A binder for this site faced a mixed chemical problem: it had to cover exposed hydrophobic side chains on a group of helices while accommodating the arginines, lysines and acidic residues around them. Burying nonpolar surface is generally favorable, but burying a charge without a partner is costly. The target was the putative regulatory protein MalR from Bacteroidota, possibly a single domain of it, and the binder was an 88-residue minibinder.

Target sequence: MNPRKENSTNHINELYWKDRCGIAFTLATIGGRWKINILSYLLNEGKLRYSELRKRLVGISERMLIAKLKELEHDKLINRIVYQQVPPKVEYELTELGRSLEEILNLMDRWGEDNLPESML

Starting binder sequence: DDYTEEEMDALASLDEDEDSEPDENFVRQVALVAKAGLSEEELAGHLAYIEDQLADRLASGIISPSTFEGERNWFRAFFAVLIEKARQ

The two are predicted to dock like this:
Amino acid sequence: MNPRKENSTNHINELYWKDRCGIAFTLATIGGRWKINILSYLLNEGKLRYSELRKRLVGISERMLIAKLKELEHDKLINRIVYQQVPPKVEYELTELGRSLEEILNLMDRWGEDNLPESML
Amino acid sequence: DDYTEEEMDALASLDEDEDSEPDENFVRQVALVAKAGLSEEELAGHLAYIEDQLADRLASGIISPSTFEGERNWFRAFFAVLIEKARQ
Repeated sequence: MNPRKENSTNHINELYWKDRCGIAFTLATIGGRWKINILSYLLNEGKLRYSELRKRLVGISERMLIAKLKELEHDKLINRIVYQQVPPKVEYELTELGRSLEEILNLMDRWGEDNLPESML
Repeated sequence: DDYTEEEMDALASLDEDEDSEPDENFVRQVALVAKAGLSEEELAGHLAYIEDQLADRLASGIISPSTFEGERNWFRAFFAVLIEKARQ
């Protein structure tokens, strides 16, 4: 067991992890600018191709969308489905774990509809 | 345009300036997390955890340095707003 250091980042992280990790874990996994929107489109519209996601995500760069898709796949929230056909087709869909976020995603959507200014809706 | 896995790896590793300014999702996420009523100390702990996770993802090659910087800046702004709300 290492000697304790009050100011150690590792010590603070251990205390937080043991006691209250759920909100931080959720934010690290699905939080940020784009992941929520990607997950919501896949939840509501089903399987989508890269180009269909990009069209829905106004303002996202190709690098950013690809980076987020790789993160979501790594976190096992989406599957990348490759169809063996001519021309080749690739789609993305929620995994079972990704679909378990449905209540959270729906609550965020309803909260936005109920509380954002009309000019932003 | 469907990209191969190799093309996705190459494109995801490119450096690109990322905008960390608040957007609609920033506002939605702040509003939801603020309902948890976390103290300043708890909020600081949450940010530290998230930055540690981002560092692990960078070290493992899951995110690029530019993605790391952009996400870190986004979350730093996010928690600064939450901490200010907790002070009020």

All structures and binding effects described here were predicted by computer, not measured in a laboratory. Each mutant was made from the best design so far, the incumbent, and compared with it.

## Position 75, in helix 4

The first replacement was F to L at position 75, where the binder's ring lay against target L27 and G31. Predicted binding was far weaker, and the starting design remained the incumbent. The mutant could not be placed reliably on the target, so its contacts were unknown. Glycine leaves backbone exposed, and a flat ring probably covered that surface better than a branched leucine could.

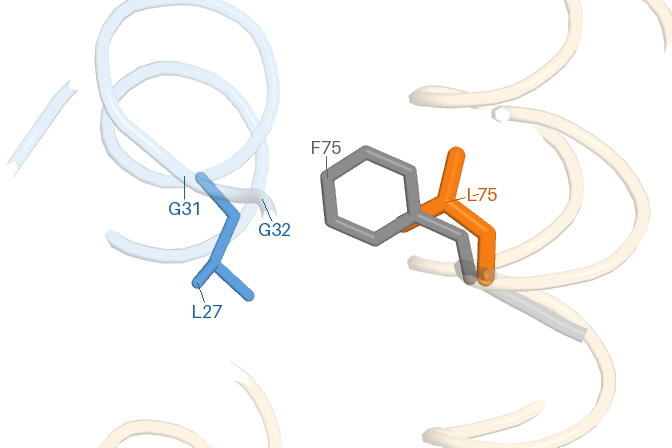
F to L at position 75, overlaid on the earlier pose near target L27, G31 and G32, with the old side chain gray, the new one orange and target residues blue. Each close-up shows one of several predicted models, with close polar atoms joined by dashes; the discussion ignores those that don't recur across predictions.

## Position 3, near the N-terminus

Next came Y to L at position 3. The tyrosine touched target Y50 and I66 and hydrogen-bonded to target E62, while its backbone bonded to target R80. The mutant ranked lower and was dropped. Leucine kept the nonpolar contacts and the backbone bond but had no hydroxyl to offer E62, a likely reason for the decline.

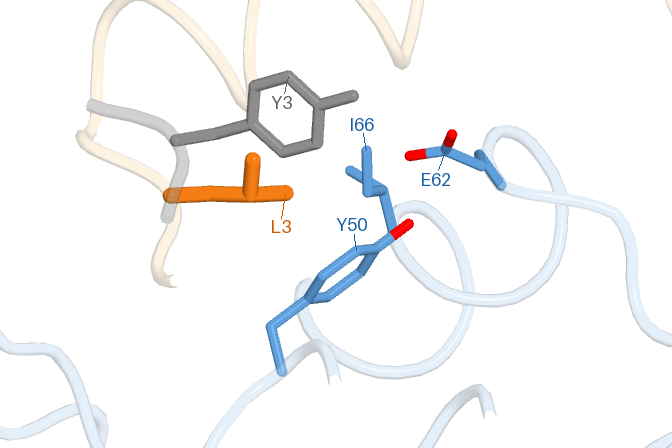
Y to L at position 3, with target Y50, E62 and I66.

## Position 1, the chain end

D to E at position 1 lengthened a residue that only grazed target Y50 and S51. Predicted affinity was essentially unchanged, so the incumbent stayed. The glutamate reached S51 and hydrogen-bonded to it, but such a bond at a mobile chain end probably offered little advantage over bonding to water.

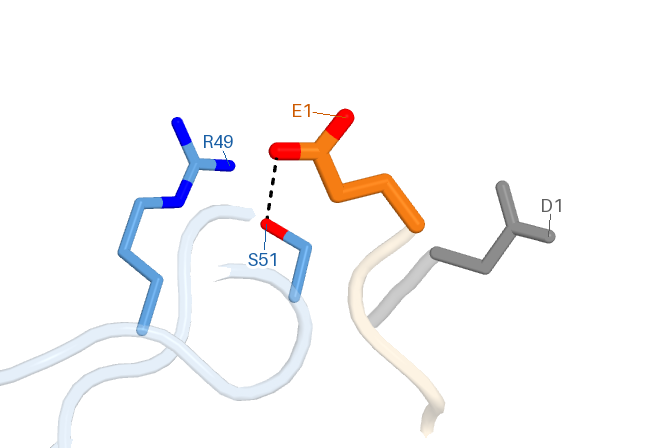
D to E at position 1, with target R49 and S51.

## Position 14, after helix 1

In L to P at position 14, the original loop residue rested against target R63. The replacement was predicted to be harmful and was not kept. Proline made no lasting contact, and binder E16 lost its hydrogen bond to target S61 and its packing against R63, although other loop residues reached target I60 and M64. Removing leucine's side chain and restricting the backbone may both have unsettled the loop.

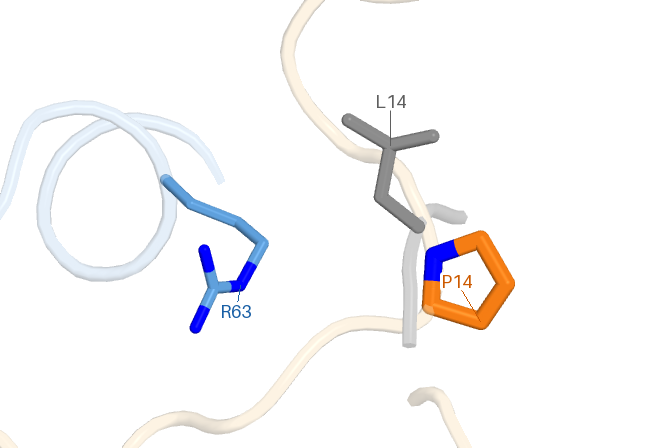
L to P at position 14, with target R63.

## Position 24, in helix 2

E to L at position 24 removed a charge that lay against target L116. This mutant scored below the incumbent and was set aside. Leucine touched both L116 and target M120, a reasonable chemical match, but the salt bridges from binder E16 to target R63 and binder D23 to target R33 disappeared. Those losses may have outweighed the gains, which included a bridge from binder E71 to R33.

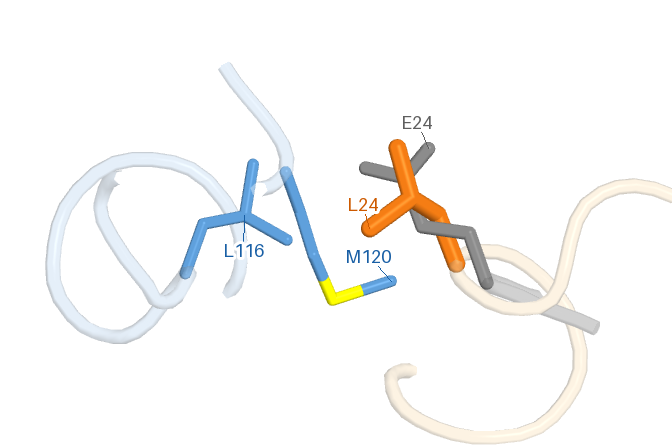
E to L at position 24, with target L116 and M120.

## Position 79, in helix 4

F to W at position 79 enlarged a ring that contacted target L27. Predicted affinity fell sharply, leaving the incumbent in place. No trustworthy bound arrangement emerged. The larger indole may not have fitted among the binder's neighboring rings, although there were no contacts with which to check this.

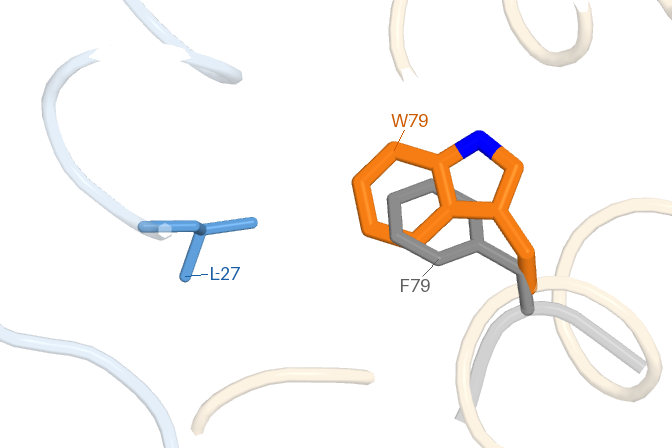
F to W at position 79, with target L27.

## Position 4, before helix 1

The threonine in T to D at position 4 only brushed target R80. Predicted binding was weaker, and the mutant was discarded. Aspartate formed no salt bridge with that arginine, nor any other persistent target contact. Binder Y3 and M8 lost their hold on R80, suggesting that the N-terminal segment had shifted unfavorably.

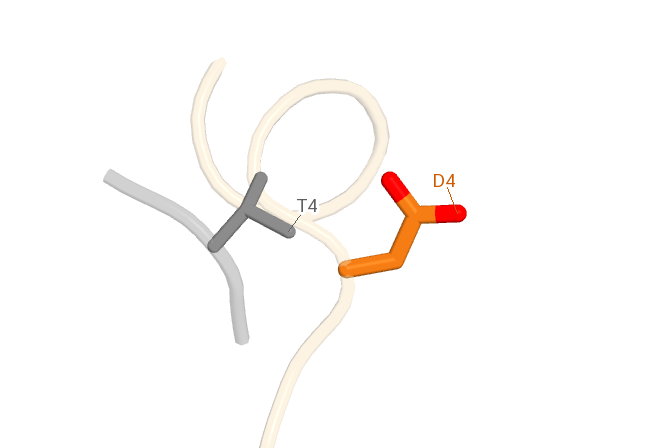
T to D at position 4, with the old binder overlaid on the new pose and no target residue near enough to draw.

## Position 8, in helix 1

M to E at position 8 put an acid where methionine had touched target I66, K70 and R80. The mutant ranked about level with the incumbent and was not adopted. Glutamate still lay against I66, formed a salt bridge with R80 and hydrogen-bonded to target Y92, but no longer touched K70. The new polar bonds plausibly just repaid the lost packing and the cost of stripping water from a charge.

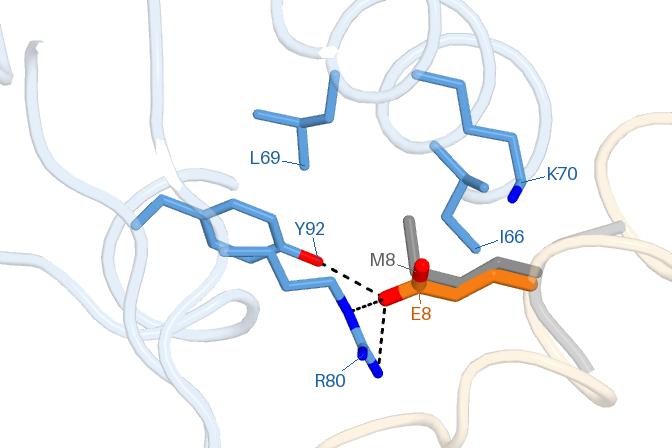
M to E at position 8, with target I66, L69, K70, R80 and Y92.

## Position 11, in helix 1

L to I at position 11 changed the branching of a side chain that sat against target I66. Predicted affinity rose, and this mutant became the incumbent. Isoleucine retained I66 and also contacted target R63. Arginine has a hydrocarbon stem, and branching nearer the backbone probably let isoleucine fit against it.

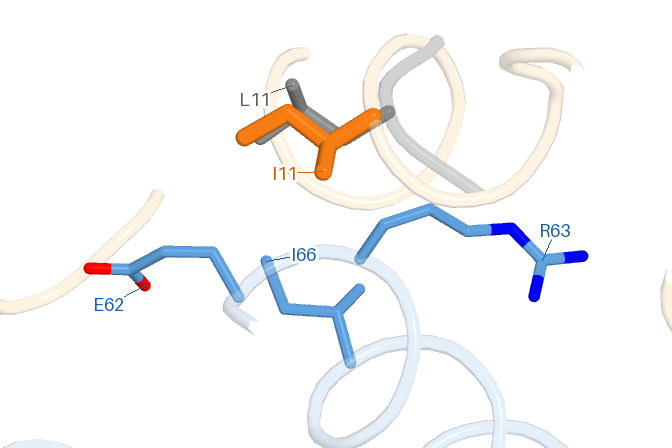
L to I at position 11, with target E62, R63 and I66.

## Position 62, before helix 4

With I to E at position 62, a charge replaced a nonpolar residue lying against target H74. The mutant scored far below the incumbent and was rejected. Glutamate kept that contact and added a hydrogen bond to H74, but it also sat close to target D75. Repulsion between the acids likely outweighed the bond, and the distant binder loop also lost contacts with target R33, S61 and M64.

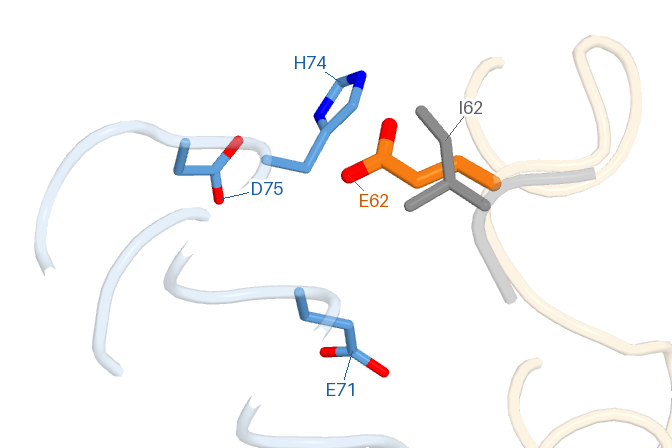
I to E at position 62, with target E71, H74 and D75.

## Position 53, in helix 3

Q to R at position 53 altered a residue that touched target A28. Predicted binding was stronger, so the arginine was carried forward alongside I11. It kept A28, packed against and hydrogen-bonded to target T29, and formed a salt bridge with target D75. Its reach and positive charge seemed to suit this acidic edge, even though binder R57 lost its bridge to target E71.

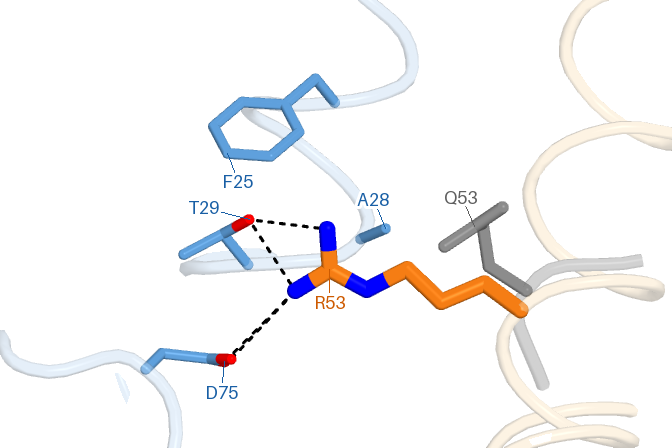
Q to R at position 53, with target F25, A28, T29 and D75.

## Position 14 again

L to F at position 14 substituted a ring for the leucine resting on target R63. This was predicted to be very harmful, and the incumbent was retained. Phenylalanine scarcely reached R63, while binder R53 lost its contacts with target T29. As with proline, the packing against R63 had largely gone, suggesting that leucine's particular shape mattered.

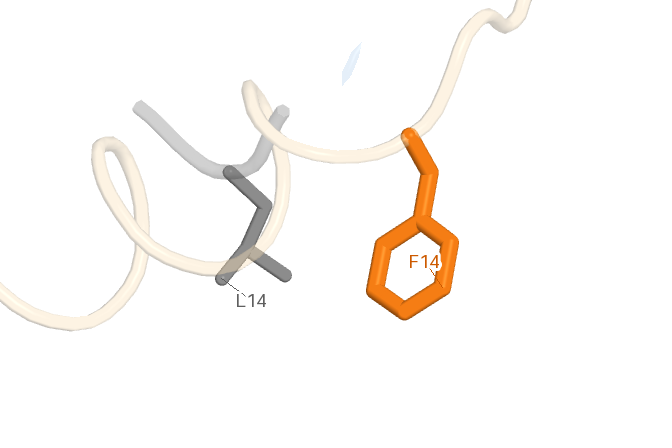
L to F at position 14, with the old binder overlaid on the new pose and no target residue near enough to draw.

## Position 31, in helix 2

The alanine in A to E at position 31 sat against target W111. The mutant ranked much lower and went no further. Glutamate still touched the ring but found no charged partner on the target, and binder V27 and Q29 lost contact with target L116 and G31, respectively. A larger, charged side chain probably disturbed this nonpolar patch.

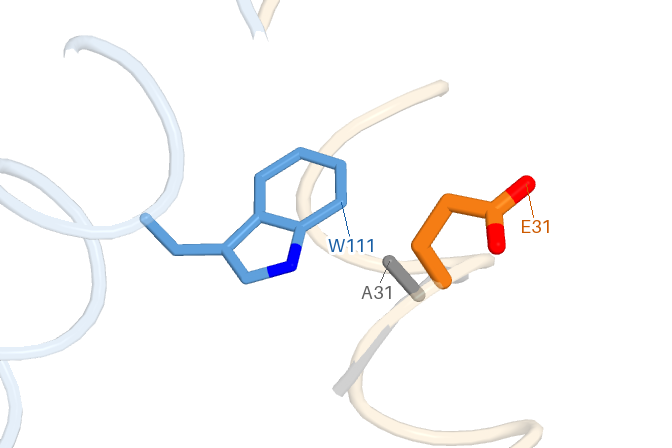
A to E at position 31, with target W111.

## Position 28, in helix 2

R to V at position 28 shortened a side chain lying across target W111, G112 and L116. The replacement was predicted to be helpful and joined I11 and R53 in a new incumbent. Valine kept W111 and L116 and exchanged G112 for target M108. The arginine had made no salt bridge to the target, so a compact hydrophobe likely covered the patch at less cost.

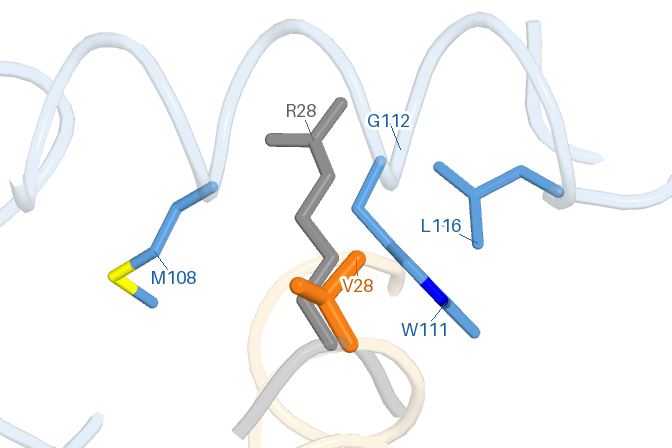
R to V at position 28, with target M108, W111, G112 and L116.

## Position 71, in helix 4

E to T at position 71 removed a binder glutamate that paired with target K68 but also lay near the target's own E71. Predicted affinity hardly moved, and the incumbent stood. Threonine made only a glancing contact with K68. Losing an attraction and a repulsion together may have left the balance unchanged.

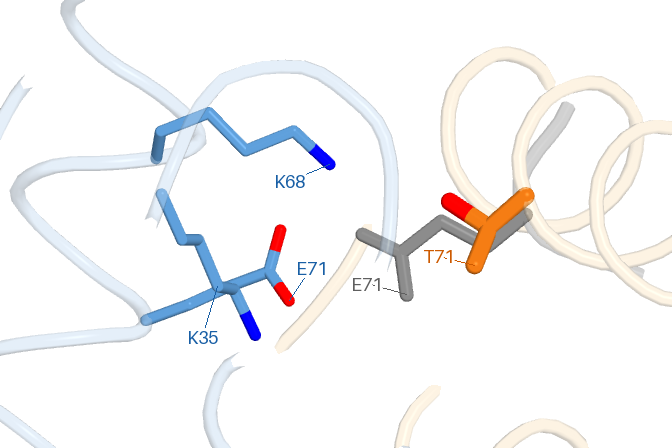
E to T at binder position 71, with target K35, K68 and E71.

## Position 78, in helix 4

F to Y at position 78 added a hydroxyl to a ring touching target L27. Predicted binding was much weaker, and the mutant was not kept. Tyrosine still contacted L27, so the local contacts did not explain the drop. One possibility was that the hydroxyl was buried without a partner.

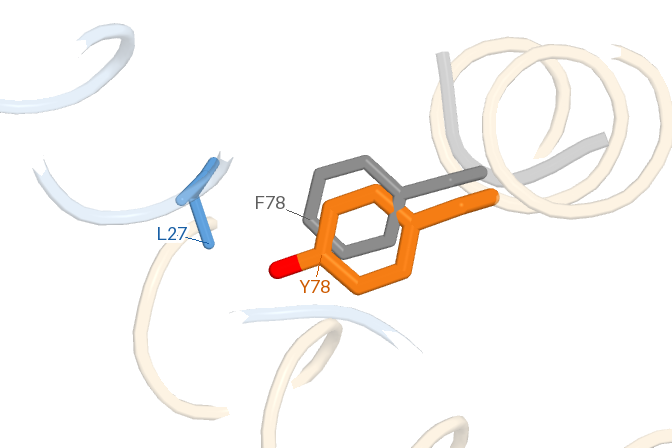
F to Y at position 78, with target L27.

## The final design and what the predictions favored

The best design combined L to I at position 11, Q to R at position 53 and R to V at position 28. It ranked far higher than the starting design, with a confidently predicted interface.

Final binder sequence: DDYTEEEMDAIASLDEDEDSEPDENFVVQVALVAKAGLSEEELAGHLAYIEDRLADRLASGIISPSTFEGERNWFRAFFAVLIEKARQ

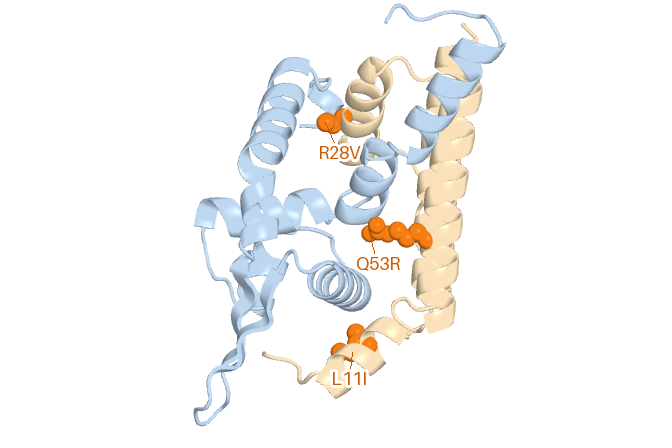
The whole final complex, with the target pale blue, the binder pale orange and the side chains that differ from the start as orange spheres.

The predictions favored phenylalanines at binder positions 75, 78 and 79 around target L27; the smaller, hydroxylated and larger alternatives tried at these respective positions all fared badly. Against the patch formed by target M108, W111 and L116, they favored small nonpolar residues, binder V28 and A31, over charged ones.

Near target R63 and I66, the preference was for well-fitted aliphatic side chains, binder I11 and L14, with binder Y3 also supplying a hydroxyl to target E62. The acidic binder loop from E16 to D23 met target R63 and R33, and several lower-ranked mutants loosened those contacts. Beside target D75, the predictions favored a long positive side chain at binder position 53 and an uncharged one at 62.

Binder positions 1, 8 and 71 tolerated the replacements tried without predicted gain. The changes to avoid were acids at binder positions 4, 31 and 62, proline or phenylalanine at 14, and leucine at 3 or 24. An extra contact alone did not ensure stronger predicted binding: it had to suit the neighboring charges and spare the rest of the interface.